The target was a DUF2835 domain-containing protein from Halomonas, or possibly one domain of it.

Target sequence (residues written without a prefix): MHSIDVILHLSVTECLAYYEGRYDNVRARSVDGRWVVFPAHAVQRVVGHEGVHGVFRITFTDQGRFHHIVPLNRY

Starting antibody Fv (heavy chain H: and light chain L:, each numbered sequentially): VH: QVQLKQSGPGLVQPGGSLSITCTVSGFSIELQFFHWVRQSPGKGLEWLGVIRLYDLTRYNTPFTSRLSINKDNSKSQVFFKMNSLQSNDTAIYYCAREQSPNSSALGYWGQGTLVTVSA VL: DIQMTQSPVILSVSPGERVSFSCRASQSIGNFLHWYQQRTNGSPRLLIKYASTLESGIPSRFSGSGSGTDFTLSINSVESEDIADYYCQQSYELPWTFGAGTKLELK

Predicted starting complex, target first:
């Protein structure tokens, strides 16, 4: 299991584009500036009334497959 | 709607210090990455550094000993400080913001601050 | 550091002509290439992000193409308001680097 902390700052409209299947993946920045790609459906687990805004911990399997996303800070 | 407004132009003596404040309006700065870029006739556009979440900074190697970038999230301000200026530091200094955490293009720029280092 | 090389230094064209700006990276940068316009006494303005994506509010006469090391910005019908300097910039790795620019002028 590997984890990386990413920043998500997506409006409701941007979240809807992922929810409606326009994109399979989300590309987000880690807090230290690296790019991280994970399945777009993970956003649904953390979306709020005004979209998603905060720092989230993403966990991947040792094979690099998405496993889990949890909020660390919401803004 | 996002606007970056920089403090005014400066005249600096050789060996002196430069401080520029970039004031952000329209949005909170906590999740955003702010860069400083300068522009001079000799070197064109030159990237100086970035400040990220948790005040994590990276500086271009030639400036690491004399550059400091800080921010105050509650005031929506980003601060640039550089020491030991010489004549070749004469340039227009810009603050710039990445478009979003999901897009690293520099979508927002301040108006620039002309800094002249007197001979 | 990744060197960004722009050519030509100056483009002189008549209104309505198509122009192309070249940018070459010293190593592959994928599509992490952005184009900026800078008018006299102005700040840089983002035109194209990620090689080919037009920024919101930018006229459709602007377009971008390329990947890896060779990139092109095009204006399909130059207007007088397009007179400016044009810069490419890579965001593939730190330090971020800019090309030296191409000046567009009317004649």
């Amino acid at each position: 299991m590997h984890s990386i902390d990413v920043i998500l700052h997506l409006s409701v409209t941007e979240c809807l584009a992922y929810y409606e299947g326009r994109y399979d993946n989300v590309r987000a920045r880690s807090v230290d500036g690296r790019w991280v790609v994970f399945p777009a459906h993970a956003v649904q687990r953390v979306v709020g009334h005004e979209g998603v805004h905060g720092v989230f911990r993403i966990t991947f399997t040792d094979q690099g497959r998405f496993h889990h996303i949890v909020p660390l800070n919401r803004y | 709607q996002v606007q970056l407004k920089q403090s005014g132009p400066g005249l600096v003596q050789p060996g002196g210090s430069l401080s520029i404040t970039c004031t952000v309006s329209g949005f909170s700065i906590e999740l955003q990455f702010f860069h400083w870029v300068r522009q001079s006739p000799g070197k064109g556009l030159e990237w100086l550094g970035v400040i990220r979440l948790y005040d994590l900074t990276r500086y271009n190697t030639p400036f690491t000993s004399r550059l400091s970038i800080n921010k105050d999230n509650s005031k929506s301000q980003v601060f640039f400080k550089m020491n030991s200026l010489q004549s070749n530091d004469t340039a227009i200094y810009y603050c710039a913001r990445e478009q979003s955490p999901n897009s690293s293009a520099l979508g927002y720029w301040g108006q620039g601050t002309l800094v002249t280092v007197s001979a | 550091d990744i060197q960004m090389t722009q050519s030509p230094v100056i483009l002189s064209v008549s209104p309505g002509e198509r122009v192309s700006f070249s940018c070459r990276a010293s190593q592959s940068i994928g599509n992490f290439l952005h184009w900026y316009q800078q008018r006299t006494n102005g700040s840089p303005r983002l035109l194209i992000k990620y090689a080919s994506t037009l920024e919101s509010g930018i006229p459709s006469r602007f377009s971008g193409s390329g990947s890896g090391t060779d990139f092109t910005l095009s204006i399909n019908s130059v207007e007088s308001e397009d007179i400016a300097d044009y810069y490419c910039q890579q965001s593939y790795e730190l330090p971020w680097t800019f090309g030296a620019g191409t000046k567009l002028e009317l004649k």

All structures and outcomes here came from computational prediction, and none was confirmed by experiment.

The first design put aspartate in place of H:Ser104, in CDR-H3. Predicted binding strength seemed lower than for the running best, the starting Fv. The serine had rested against Trp35. The variant could not be placed reliably on the target, so the cause was unclear.

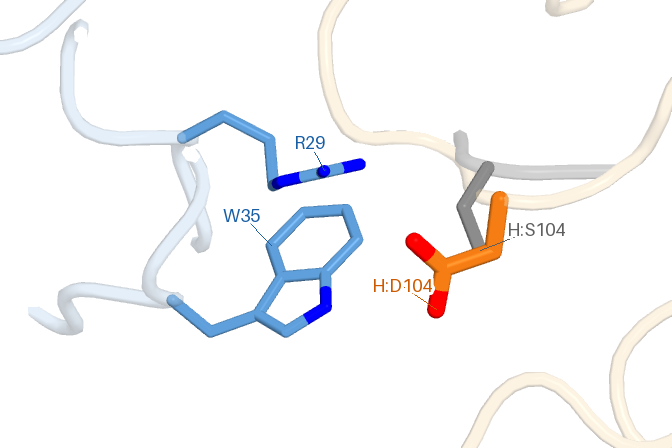
Aspartate in place of H:Ser104 near Arg29 and Trp35, overlaid on the earlier pose, with the old side chain gray, the new one orange and target residues blue. In every panel, a dashed line is a polar contact in that particular model; a bond that most other predictions lack is treated as absent in the text.

With tyrosine in place of H:Phe33, in CDR-H1, the computed verdict was unfavorable. The phenylalanine had packed against Ile7 and Arg29, and the variant had no dependable pose. Tyrosine adds only a hydroxyl, which may have lacked room or a polar partner there.

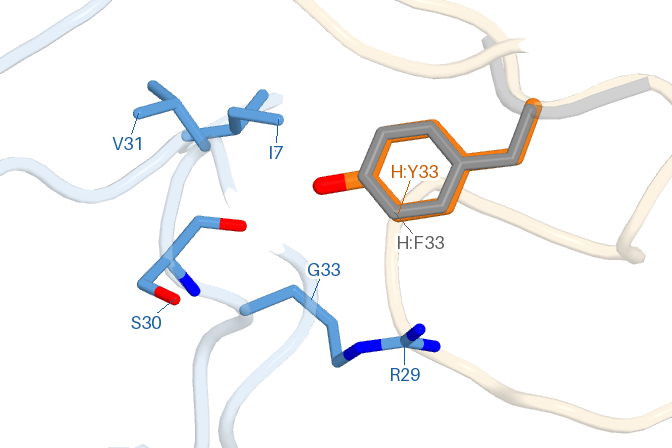
Tyrosine in place of H:Phe33, overlaid on the earlier pose, with Ile7, Arg29 and Gly33.

When valine stood in place of H:Leu31, also in CDR-H1, predicted affinity decreased. The leucine had lain against Ile7 and Tyr75, whereas the variant's position was uncertain. Valine is hydrophobic too, but shorter and branched nearer the backbone, so leucine's shape probably mattered.

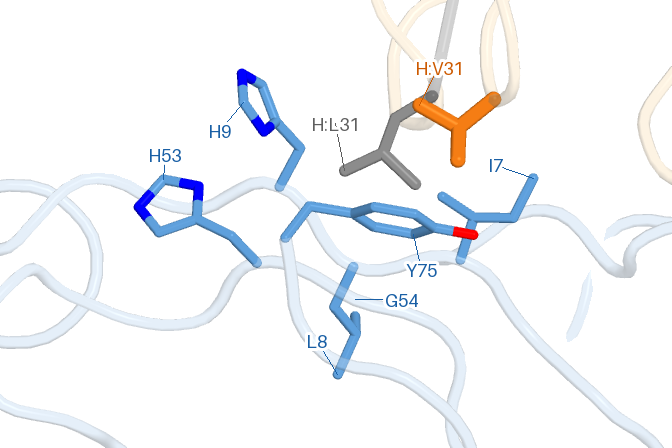
Valine in place of H:Leu31, with Ile7, His9 and Tyr75.

The verdict on phenylalanine in place of H:Leu53, in CDR-H2, was reduced predicted binding. Leucine had covered the aliphatic side chains of Ile7 and Val31. No trustworthy complex emerged with the larger, rigid ring, which suggested that this patch needed more than hydrophobicity.

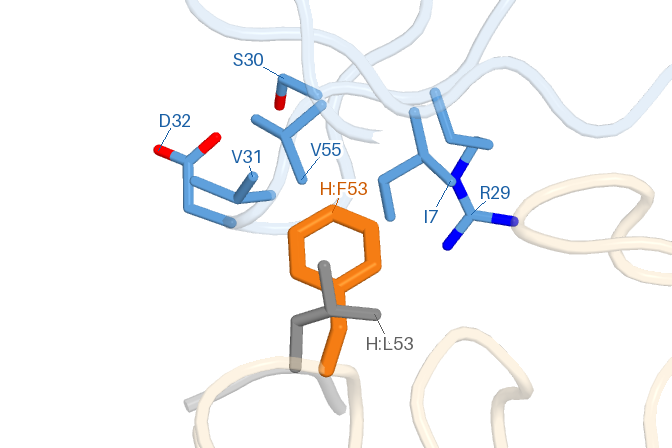
Phenylalanine in place of H:Leu53, overlaid on the earlier pose, with Ile7, Val31 and Val55.

One design combined valine in place of H:Leu56 with phenylalanine in place of L:Tyr50. Its modelled binding strength seemed about level with the running best. In CDR-H2, the shorter valine gave up leucine's contact with Asp32. In CDR-L2, phenylalanine packed against Arg27, where tyrosine had only grazed Arg27 and Trp35. The loss and gain may have cancelled, or both may have been minor. Neither mutation was kept.

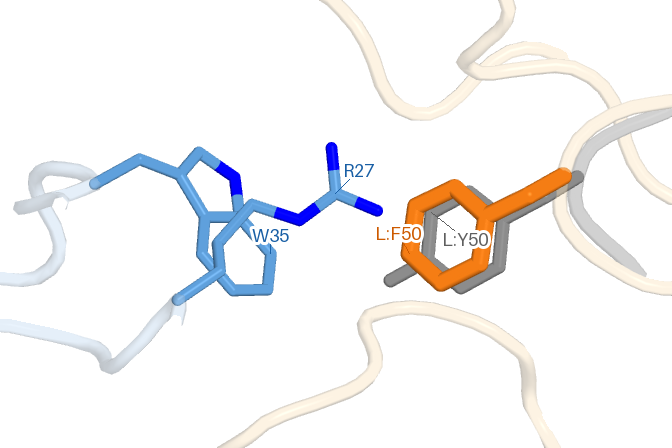
Phenylalanine in place of L:Tyr50, with Arg27 and Trp35.

For aspartate in place of H:Gln99 together with glutamine in place of H:Asn102, both in CDR-H3, the predicted verdict was favorable. Position 99 made no lasting target contact before or after. H:Asn102 had hydrogen-bonded to the backbone of Arg27, while the longer glutamine bonded to the backbone of Ile7 and His9 and packed against Leu10. An amide can both donate and accept hydrogen bonds, which suits exposed strand backbone. That made glutamine the likelier contributor, though it was not tested alone. Both mutations entered the running best.

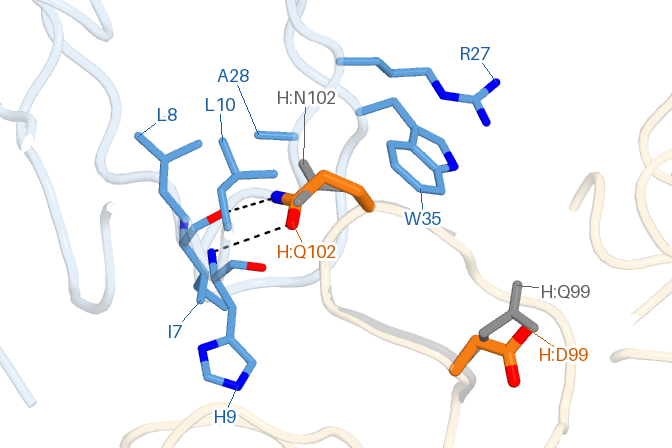
Glutamine in place of H:Asn102 and aspartate in place of H:Gln99, with Ile7, His9, Leu10 and Arg27.

With methionine in place of H:Leu31 and alanine in place of H:Gln102, predicted affinity decreased sharply. In the running best, the leucine nestled among Ile7, His9, His53, Gly54 and Tyr75, and the glutamine held the strand backbone. The variant had no reliable pose. Alanine lacks the amide, and flexible methionine may have fitted less snugly, but their effects could not be separated.

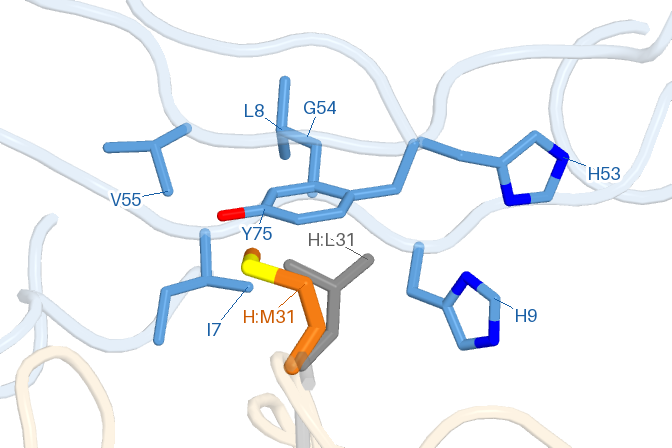
Methionine in place of H:Leu31, overlaid on the earlier pose, with Ile7, His9, His53, Gly54 and Tyr75.

The verdict on arginine in place of H:Ser104 was greatly reduced predicted binding. Serine had just brushed Arg29 and Trp35, and the variant did not settle convincingly on the target. A long, positive side chain so close to Arg29 may have brought both crowding and repulsion.

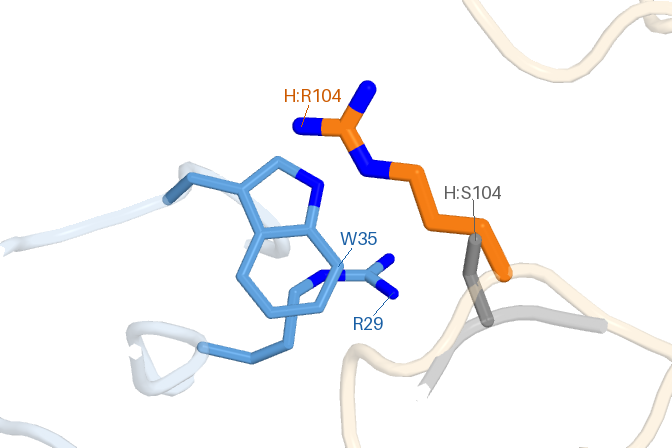
Arginine in place of H:Ser104, overlaid on the earlier pose, with Arg29 and Trp35.

With tyrosine in place of H:Arg52, in CDR-H2, computed binding strength seemed far higher than for the running best. The arginine had packed against Asp32 and Gly33 and hydrogen-bonded to the Asp32 backbone, but its charge sat close to Arg29. Tyrosine lost the bond and kept the packing. H:Leu53 also gained a backbone-to-backbone hydrogen bond with Val31, and L:Phe32 gained contact with Arg27. Removing the repulsion while still covering this surface was the likely benefit, and the mutation was carried forward.

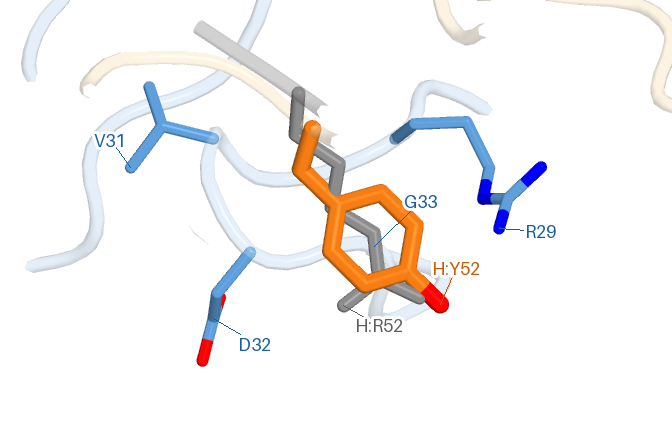
Tyrosine in place of H:Arg52, with Arg29, Asp32 and Gly33.

For tyrosine in place of H:Gln32, in CDR-H1, the modelled verdict was favorable. The glutamine had hydrogen-bonded to His9 in the starting Fv but made only glancing contact by this stage. Tyrosine both packed against His9 and hydrogen-bonded to it, as a ring bearing a hydroxyl is well suited to do with histidine. It joined the running best.

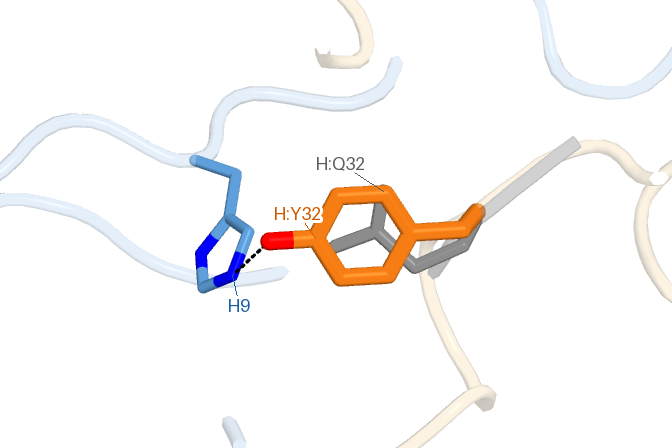
Tyrosine in place of H:Gln32, with His9.

Another design had phenylalanine in place of H:Tyr32, alanine in place of H:Tyr52 and threonine in place of H:Ser104. Its predicted affinity decreased steeply. Phenylalanine still lay against His9 but lost the hydrogen bond. Alanine no longer covered Asp32 and Gly33 and only skimmed Val31. Threonine packed against Arg29 and Trp35 more fully than serine had. The losses apparently outweighed that added contact, though no single mutation could be blamed.

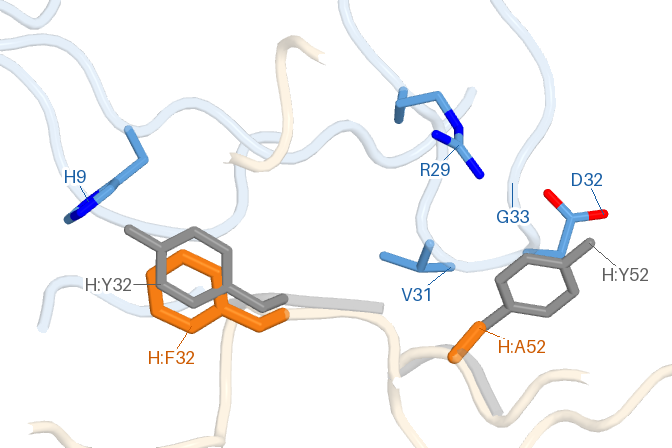
Alanine in place of H:Tyr52 and phenylalanine in place of H:Tyr32, with His9, Val31, Asp32 and Gly33.

The verdict on aspartate in place of both H:Leu53 and H:Ser104 was much reduced predicted binding. Leucine had packed against Ile7 and Val31 and shared a backbone hydrogen bond with the latter, while serine lightly touched Arg29 and Trp35. The variant's pose was unresolved. Burying a carboxylate against aliphatic residues is costly, which made position 53 a plausible cause, but the mutation at 104 had also fared poorly alone.

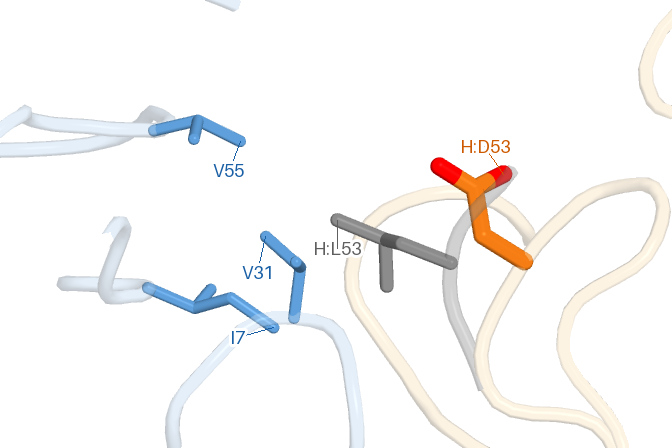
Aspartate in place of H:Leu53, overlaid on the earlier pose, with Ile7, Val31 and Val55.

With threonine in place of H:Leu31, expected binding strength seemed far lower than for the running best. Of leucine's broad contact with Ile7, His9, His53, Gly54 and Tyr75, only a faint touch on His9 remained, and the pose shifted. H:Glu30 left Tyr75, and H:Tyr32 lost its hold on His9. H:Tyr52 picked up packing with Ile7 and Val31 and a hydrogen bond to the Val31 backbone, evidently without compensating. Together with the valine result, this suggested that leucine's shape anchored CDR-H1.

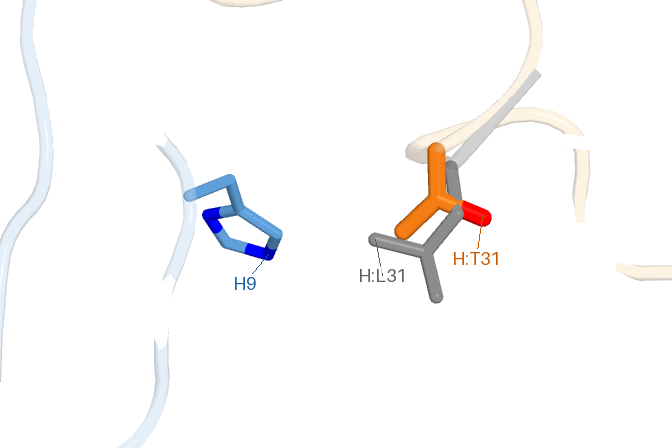
Threonine in place of H:Leu31, with His9, and the old binder overlaid on the new pose.

For asparagine in place of H:Tyr52, the predicted verdict was strongly unfavorable. The ring had covered Asp32 and Gly33, and without it no credible pose was found. Asparagine, like the earlier alanine, avoided the charge conflict with Arg29 but was small, so neutrality alone appeared insufficient here.

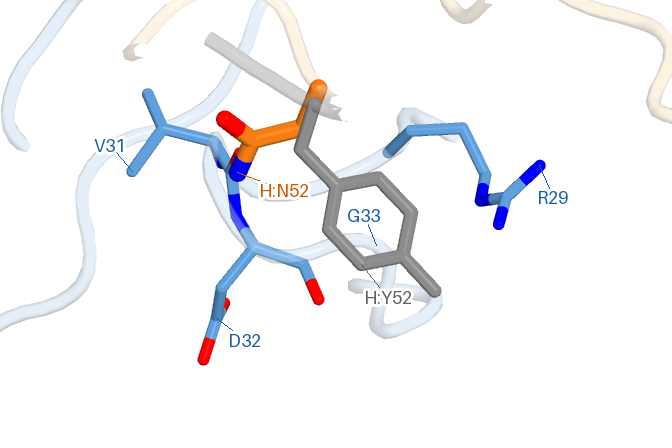
Asparagine in place of H:Tyr52, overlaid on the earlier pose, with Arg29, Asp32 and Gly33.

With alanine in place of H:Glu30, aspartate in place of H:Ser104 and glutamine in place of L:Glu55, predicted affinity increased. Alanine kept glutamate's contact with Tyr75, and neither residue at L:55 steadily touched the target. Aspartate turned serine's light touch into packing and a hydrogen bond with Trp35, whose indole NH can donate to a carboxylate. H:Gln102 also gained contact with Leu8, and L:Tyr50 hydrogen-bonded to Arg27. The same aspartate had appeared in two poorer designs, so any benefit probably depended on the surrounding mutations, and it could not be credited alone. All three were kept.

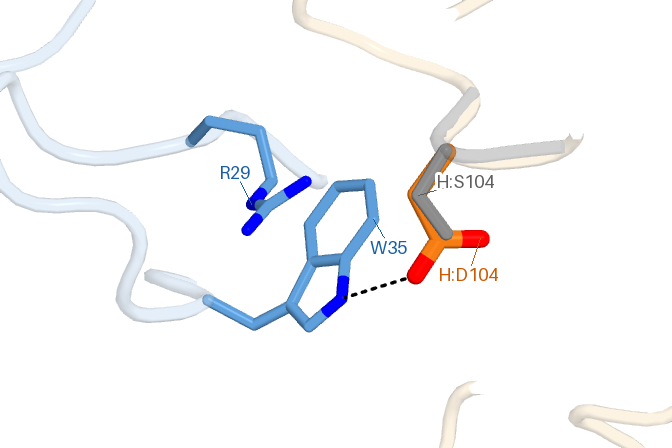
Aspartate in place of H:Ser104, with Arg29 and Trp35.

That design was the best overall, with a confidently modelled interface and far better predicted binding than the start. It carried H:Ala30, H:Tyr32, H:Tyr52, H:Asp99, H:Gln102, H:Asp104 and L:Gln55.

Final Fv: VH: QVQLKQSGPGLVQPGGSLSITCTVSGFSIALYFFHWVRQSPGKGLEWLGVIYLYDLTRYNTPFTSRLSINKDNSKSQVFFKMNSLQSNDTAIYYCAREDSPQSDALGYWGQGTLVTVSA VL: DIQMTQSPVILSVSPGERVSFSCRASQSIGNFLHWYQQRTNGSPRLLIKYASTLQSGIPSRFSGSGSGTDFTLSINSVESEDIADYYCQQSYELPWTFGAGTKLELK

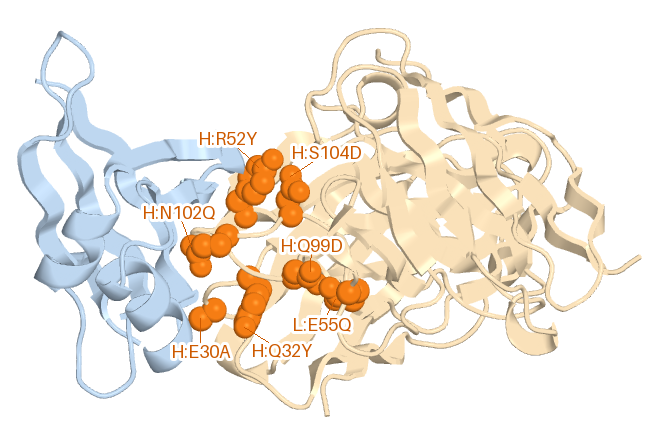
The final complex, with the target pale blue, the binder pale orange and side chains that differ from the start as orange spheres.

Overall, the predictions favored well-fitted hydrophobic side chains around Ile7: leucine at H:31 and H:53, and phenylalanine at H:33. Even conservative replacements fared worse. They also favored tyrosine at H:32 to pack and hydrogen-bond with His9, and a large neutral ring at H:52 over Asp32 and Gly33. Glutamine at H:102 reached the backbone of Ile7 and His9, although its contribution was never isolated.

In the best model, H:Glu98 retained its salt bridge with Arg29, H:Pro101 lay against Ile7 and His9, and H:Tyr54 covered Val31, but none of these was varied. L:Phe32 and L:Tyr50 met Arg27, and aspartate at H:104 suited Trp35 only in the final context. The predictions argued against arginine near Arg29 at H:52 or H:104, small residues at H:52, and shorter, bulkier or more polar substitutes in the hydrophobic cluster around Ile7.